# Reshaping a minibinder's interface with pseudoazurin

The target was a pseudoazurin from Gammaproteobacteria, a member of a family of small copper-binding electron carriers. Its binding site consisted mostly of loops, rich in methionine and dotted with polar side chains, along with a helical proline and leucine. The starting design, a 92-residue minibinder, met this surface with two helices.

Target sequence: MSSISLRGAILALAMASTSALAADHEVKMLNQGKDGMMTFEPGFLNVAAGDTVTFLPTDMAHNTHSVLSPAEGATWNGSMGEKITVTLNKEGVYLYQCDPHLPLGMVGVIQVGEASNLKDAKKHAEGMNDRIAVNKERLQQYLGLVK

Starting binder sequence: DKKEKLLKKVDSAFEFDKKYYKKEYDKLMAKEEKAFKKKKGKKGKKGGGRRRRRRRYRRRMREIYRMYRQIMREQDQMRRQMLRQVERQFQQ

A model of the two together, with the target as the first chain:
Amino acid sequence: MSSISLRGAILALAMASTSALAADHEVKMLNQGKDGMMTFEPGFLNVAAGDTVTFLPTDMAHNTHSVLSPAEGATWNGSMGEKITVTLNKEGVYLYQCDPHLPLGMVGVIQVGEASNLKDAKKHAEGMNDRIAVNKERLQQYLGLVK
Amino acid sequence: DKKEKLLKKVDSAFEFDKKYYKKEYDKLMAKEEKAFKKKKGKKGKKGGGRRRRRRRYRRRMREIYRMYRQIMREQDQMRRQMLRQVERQFQQ
């Protein structure tokens, strides 16, 4: 009787722990957004490992290109106007940009779980800022939201 | 002066994006031309098939050109809007 009860409790916990925890997130690529012109919206996103992010070509002139990922993390390089969905299994900070609009500050930051690579992300962001002419503080503002 | 420097930075940023779009446009056109030449070399269907293939090729080229023109128009609109915002910044 007691061994059957213990086995049943373990199965119940296992079934509860297999609940779908992954969430789907959306990022709009915009000519004009809440944070100004040439934006990803939201520009900072905090998600759990296993979640997806879909980049929506709400305005057609943009792409999304990952330029810093944690070790073994996802990378992507979308075409202009391409809807892209990425699955983010590796924890860390991801930096991405719209290639033609990097000088205009069209950048974004995704945190997946623990930001163990934050130092590397900040260093990479310094290099990106050298190429940003307008909205130059935007990347630093998004990085400042990383926990 | 500070205003003129910022106006020049805006224009330079949009020149950068124009070069990017031109490269993407040239790539798409080259891809369509390569695909068209590949099928032409294999001697497609006689008569109607050859005419339909050429019509499809021309249609795709027009679509790529229209997309490029739309992007360039939208970017010019955004450039003008950003220049106006800079002007307002230094009027206040």
């Amino acid at each position: 009787m007691s061994s059957i009860s213990l086995r049943g409790a373990i199965l119940a916990l296992a079934m509860a722990s297999t609940s779908a925890l992954a969430a789907d997130h959306e990022v709009k690529m915009l000519n004009q957004g809440k944070d100004g012109m040439m934006t990803f919206e939201p520009g900072f996103l905090n998600v759990a490992a296993g979640d997806t992010v879909t980049f929506l070509p709400t305005d057609m002139a943009h792409n999304t290109h990952s330029v810093l990922s944690p070790a073994e993390g996802a990378t992507w390089n979308g075409s202009m106007g391409e809807k892209i969905t990425v699955t983010l299994n590796k924890e860390g900070v991801y930096l991405y940009q719209c290639d033609p609009h990097l000088p205009l500050g069209m950048v974004g930051v995704i945190q997946v779980g623990e930001a163990s690579n934050l130092k590397d992300a900040k260093k990479h962001a310094e290099g990106m800022n050298d190429r940003i002419a307008v909205n130059k503080e935007r990347l630093q503002q998004y990085l400042g939201l990383v926990k | 002066d500070k205003k003129e420097k910022l106006l020049k930075k805006v224009d330079s940023a949009f020149e950068f994006d124009k070069k990017y779009y031109k490269k993407e446009y040239d790539k798409l056109m080259a891809k369509e031309e390569k695909a068209f030449k590949k099928k032409k070399g294999k001697k497609g269907k006689k008569g109607g098939g050859r005419r339909r293939r050429r019509r499809r090729y021309r249609r795709r080229m027009r679509e790529i050109y229209r997309m490029y023109r739309q992007i360039m128009r939208e970017q010019d609109q955004m450039r003008r809007q950003m220049l106006r915002q800079v002007e307002r910044q230094f009027q206040q």

All structures and binding outcomes here were computed, and none was measured. Each candidate was built from the current lead, initially the starting design, and compared with it. Substitutions always refer to the binder.

## Candidate 1: E15K and Y20W

In the binder's first helix, E15 had no persistent target contact, while Y20 lay against target M80, D99 and P100. E15K with Y20W was predicted to stabilize the complex greatly, and this candidate became the current lead.

W20 kept those partners and added target N63, while binder E24 gained a hydrogen bond to the M80 backbone. K15 stayed off the interface. The broader indole ring plausibly covered this patch better, although the substitutions were not tested separately.

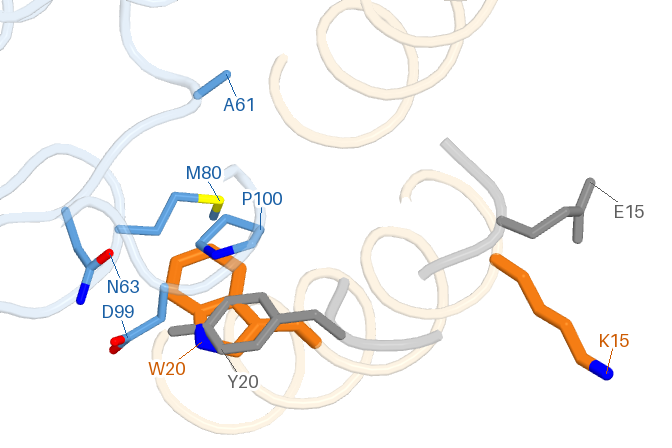
Y20W and E15K with target A61, N63, M80, D99 and P100, showing old side chains in gray, new ones in orange and target residues in blue. Each close-up shows one of several predicted models, with close polar atoms joined by dashes; the discussion ignores those that don't recur across predictions.

## Candidate 2: A13G and Q81M

Binder A13 touched target P103, and Q81, in the second helix, touched target M37. Together, A13G and Q81M were predicted to be strongly deleterious.

Neither new residue held a lasting contact. Glycine removes alanine's methyl group and favors helices less, either of which could have contributed.

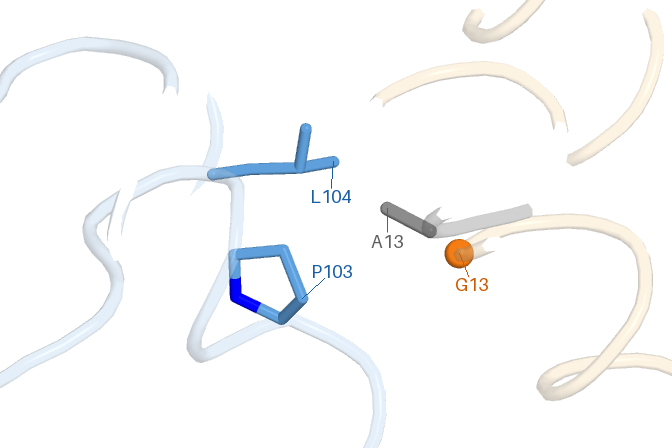
A13G with target P103 and L104.

## Candidate 3: F14Y and Q81E

F14Y altered a first-helix ring resting on target L104, and Q81E altered the amide beside target M37. The pair was predicted to destabilize the complex.

Y14 still reached L104, but E81 lost M37. A hydroxyl and a charge may both have been awkward additions beside nonpolar side chains.

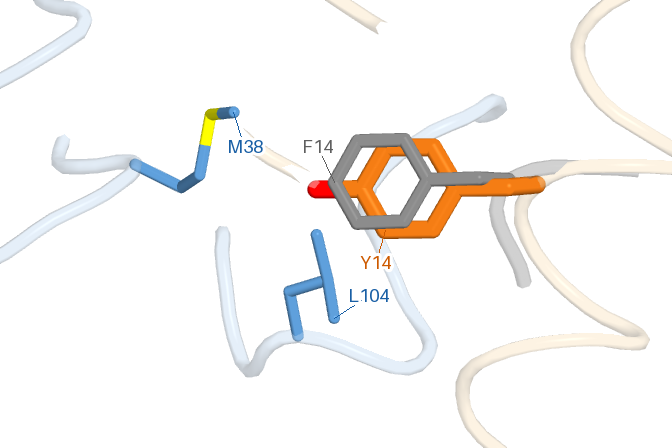
F14Y with target M38 and L104.

## Candidate 4: D17E and Y21F

Binder D17 touched target P100. One helical turn away, Y21 contacted target A61, M80 and P100 and hydrogen-bonded to the A61 backbone. D17E with Y21F was predicted to be beneficial, and both were carried into the new current lead.

E17 lay against target H101 and hydrogen-bonded to it. F21 gave up the hydroxyl's bond but kept its neighbors and added H101. Binder Q75 gained a hydrogen bond to target N31, while E24 lost its bond to M80. Glutamate's extra reach and a fully nonpolar ring may have suited the surroundings of H101.

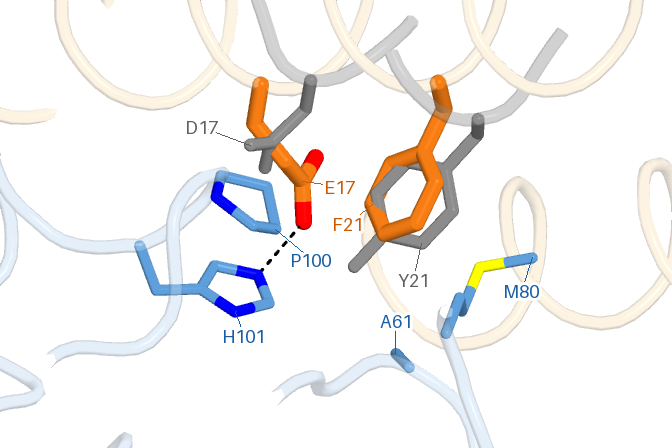
Y21F and D17E with target A61, M80, P100 and H101.

## Candidate 5: E17R and E74H

E17R replaced the hydrogen-bonding partner of target H101, while E74H changed a second-helix residue that only grazed target N31. The prediction was strongly deleterious.

No reliable binding arrangement emerged, so new contacts could not be read. Arginine is long, positive and unable to accept a hydrogen bond as glutamate does, making it the likelier cause.

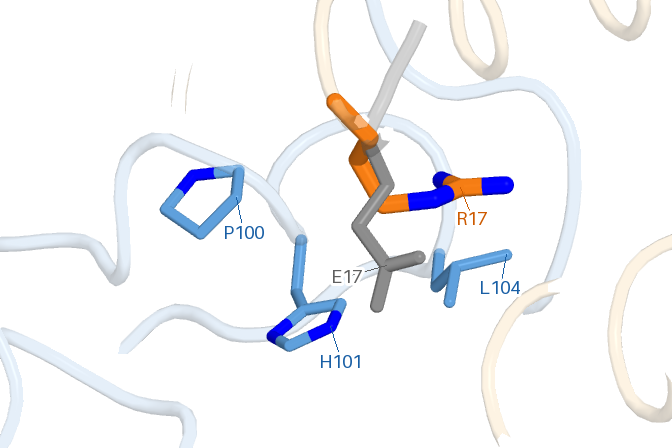
E17R with target P100, H101 and L104.

## Candidate 6: F16V and F21W

Binder F16 covered target P100 and P103, and F21 sat among target A61, M80, P100 and H101. Combining F16V with F21W was predicted to destabilize the complex severely.

The binder shifted. V16 retained only P100, W21 lay against target M60 and A61, and binder W20 lost D99 and P100. Shrinking one side chain while enlarging another probably spoiled the fit around P100.

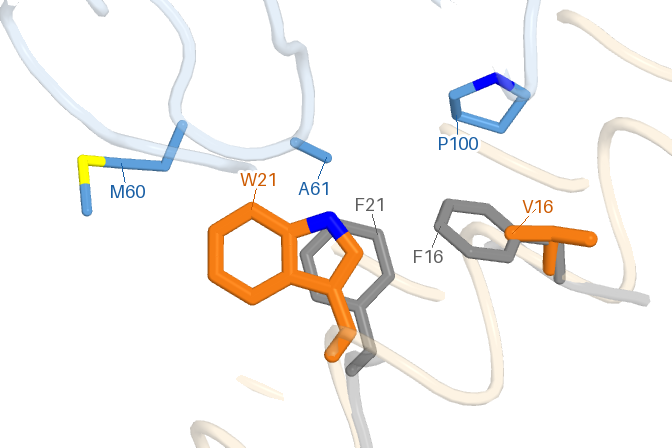
F21W and F16V with target M60, A61 and P100, the old binder overlaid on the new pose.

## Candidate 7: L6E and E74Q

Binder L6 brushed target A133 and V134, and E74 brushed target N31. L6E with E74Q was predicted to be neutral, leaving the current lead in place.

E6 had no regular partner, and Q74 only skimmed target N31 and M60. Both positions seemed peripheral. Binder Q75 also lost its hydrogen bond to N31 without evident cost.

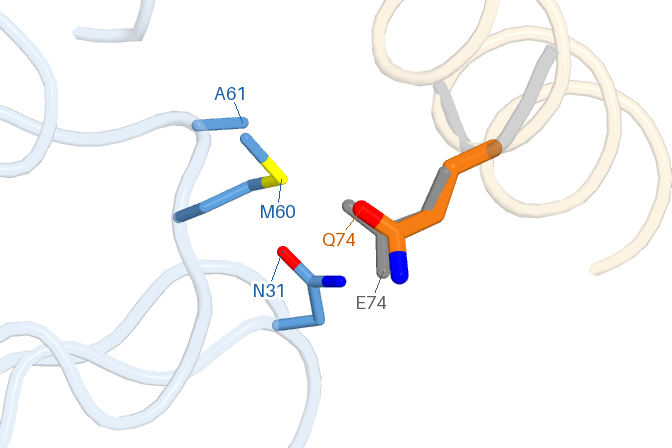
E74Q with target N31, M60 and A61.

## Candidate 8: V10Q and F14Y

In the current lead, V10 lightly touched target V134, while F14 lay against target M38 and L104. A strongly deleterious effect was predicted for V10Q with F14Y.

Q10 remained marginal, Y14 lost both partners, and binder Q81 lost its hydrogen bond to target Q32. Tyrosine had now appeared in two unfavorable candidates, suggesting that its hydroxyl suited this hydrophobic patch poorly.

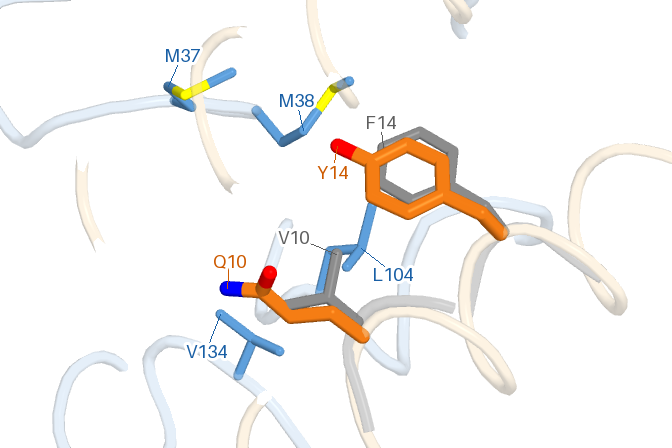
F14Y and V10Q with target M37, M38, L104 and V134.

## Candidate 9: K9T and Q75H

Binder K9 touched target A133. In the second helix, Q75 hydrogen-bonded to target N31 and H101 and contacted A61. K9T with Q75H was predicted to destabilize the complex greatly.

T9 kept A133, but H75 held none of glutamine's contacts. A rigid imidazole probably could not bridge the target's loops as the flexible amide had.

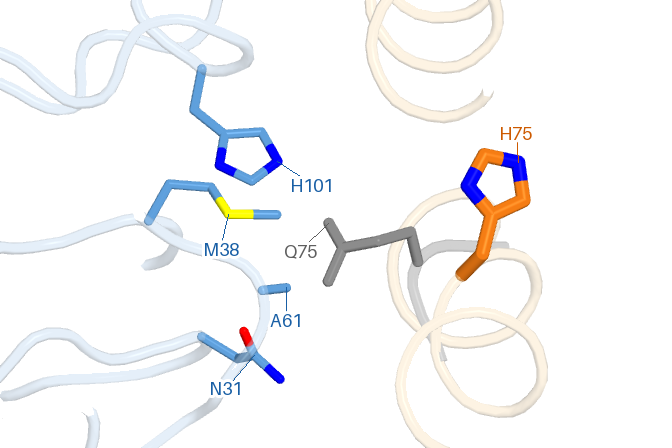
Q75H with target N31, M38, A61 and H101.

## Candidate 10: M78Y and Q81M

Binder M78 nestled against target N31, M37 and M38, while Q81 touched M37 and hydrogen-bonded to target Q32. The predicted effect of M78Y with Q81M was neutral, and neither was kept.

Y78 preserved methionine's partners, and M81 retained M37 without the hydrogen bond. Position 78 apparently had room for a ring, although a gain at one position could have masked a loss at the other.

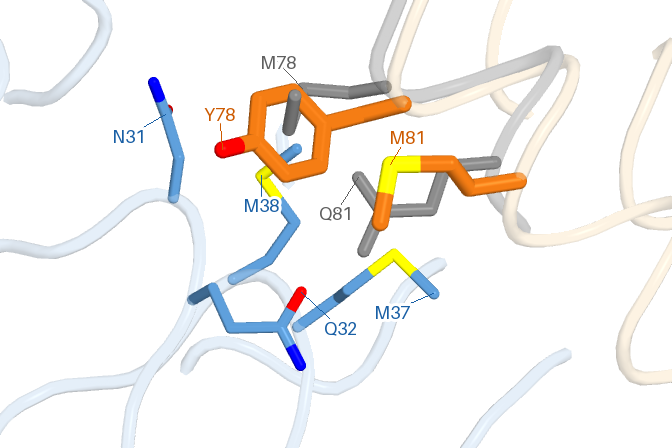
M78Y and Q81M with target N31, Q32, M37 and M38.

## Candidate 11: E17D and Q81M

E17D shortened the acid bonded to target H101, and Q81M again replaced the amide contacting target Q32 and M37. This combination was predicted to be strongly deleterious.

D17 still hydrogen-bonded to H101 but rested against target P100, and M81 kept only M37. Binder F16 lost target P103. Because Q81M had been tolerated alongside M78Y, the shorter acid was the likelier cause, perhaps forming its bond at the expense of neighboring contacts.

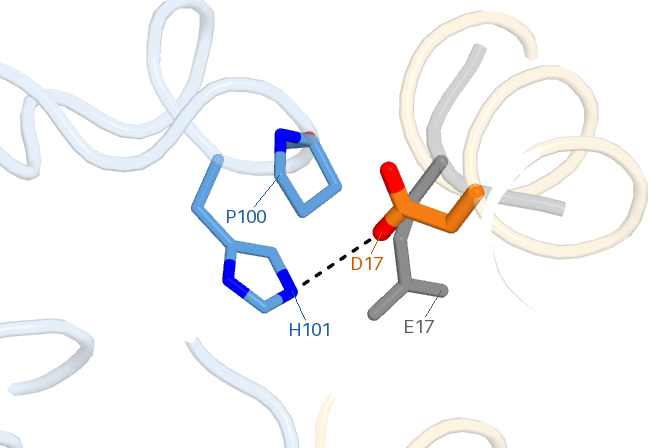
E17D with target P100 and H101.

## Candidate 12: K9D and E74F

K9 rested against target A133, and E74 was at the fringe of target N31. Introducing K9D and E74F was predicted to destabilize the complex.

D9 kept A133, while F74 found no steady partner and neighboring Q75 lost target N31 and A61. That disturbance, or aspartate's low helix propensity, may have mattered, but the contacts did not settle the cause.

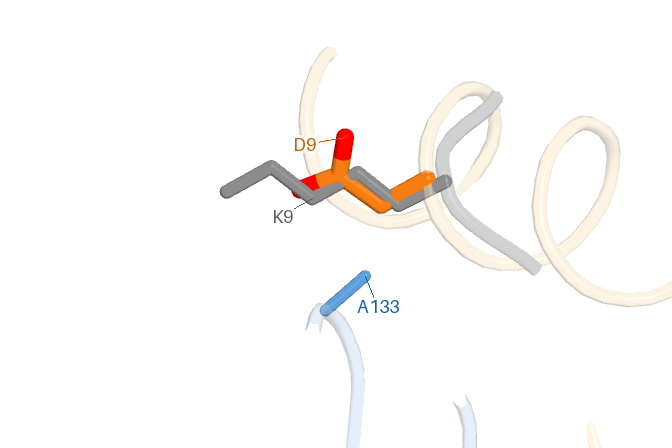
K9D with target A133.

## Candidate 13: K9L and A13W

K9L changed the binder's contact with target A133, and A13W enlarged the residue facing target P103 and L104. The substitutions were predicted to be highly deleterious.

L9 moved to target R131, and W13 reached L102, P103 and R131. However, binder F14 lost M38 and L104, and F16 lost P103. The indole probably wedged the first helix away from its hydrophobic seat.

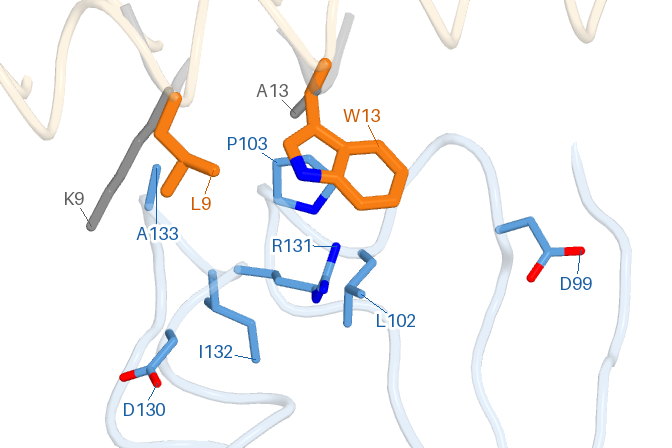
A13W and K9L with target D99, L102, P103, D130, R131, I132 and A133, the old binder overlaid on the new pose.

## Candidate 14: F16W and E17H

Binder F16 lay across target P100 and P103, next to E17 and its bond to target H101. Substantial destabilization of the complex was predicted for F16W with E17H.

W16 retained only P100. H17 touched P100 and H101 but hydrogen-bonded to the target A61 backbone instead, and binder F21 lost A61 and P100. The bulkier rings may have crowded this region.

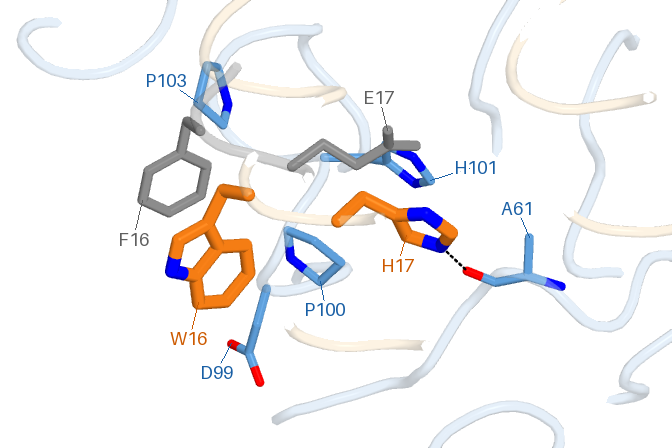
E17H and F16W with target A61, D99, P100, H101 and P103.

## Candidate 15: A13Q and Q85F

A13 fitted against target P103 and L104, whereas Q85, in the second helix, only skirted target Q32 and M37. A13Q with Q85F was predicted to be strongly deleterious.

The binder could not be placed with confidence. Given the results with glycine and tryptophan, a plausible inference was that position 13 offered an alanine-sized nonpolar space.

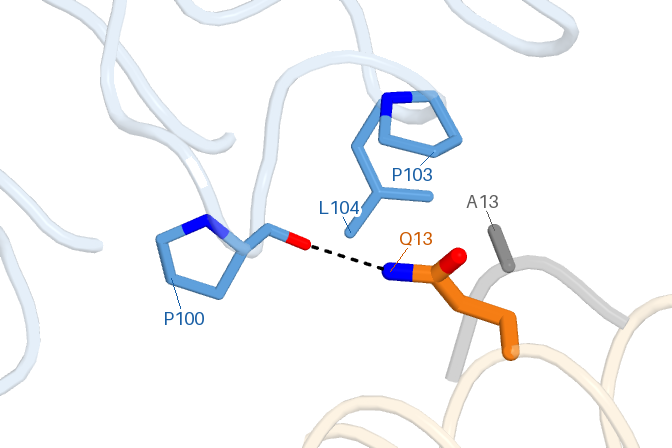
A13Q with target P100, P103 and L104.

## Candidate 16: K9Q and F14W

Binder K9 contacted target A133, and F14 contacted target M38 and L104. K9Q with F14W was predicted to be neutral, so the current lead stood.

Both new residues preserved those contacts. Tolerance of tryptophan suggested that tyrosine's difficulty lay in its hydroxyl rather than its size.

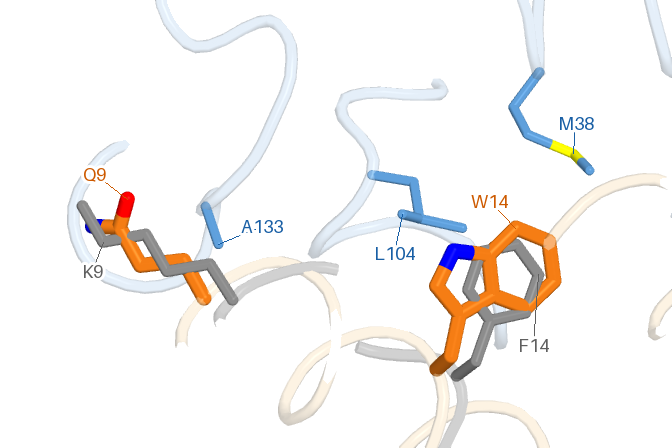
F14W and K9Q with target M38, L104 and A133.

## What the predictions favor

The best design was candidate 4, carrying E15K, D17E, Y20W and Y21F. It was predicted to bind far better than the starting design, with a confidently modelled interface.

Final binder sequence: DKKEKLLKKVDSAFKFEKKWFKKEYDKLMAKEEKAFKKKKGKKGKKGGGRRRRRRRYRRRMREIYRMYRQIMREQDQMRRQMLRQVERQFQQ

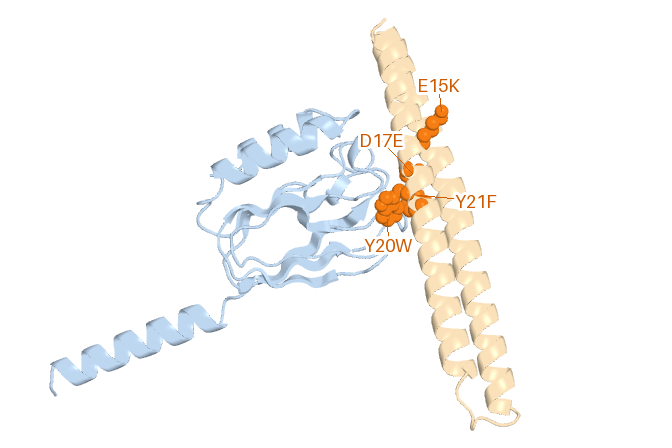
The final complex, with the target in pale blue, the binder in pale orange and side chains differing from the start as orange spheres.

Because substitutions came in pairs, preferences at single positions remain inferences. Around target P100 and H101, the predictions favored an aromatic cluster of binder F16, W20 and F21, with E17 and Q75 hydrogen-bonding to H101. Against target M38, P103 and L104, they favored a small alanine at binder position 13 and phenylalanine or tryptophan at 14. Binder M78 and M82 supplied nonpolar cover for target M37, with tyrosine tolerated at 78, while M67 and I71 covered target M60 and A61, respectively.

Peripheral binder positions 6, 9 and 74 accepted some polar replacements without predicted gain. The changes to avoid were shrinking or enlarging A13, adding a hydroxyl at 14, resizing F16, putting tryptophan at 21, and replacing E17 or Q75 with side chains of different reach or hydrogen-bonding character.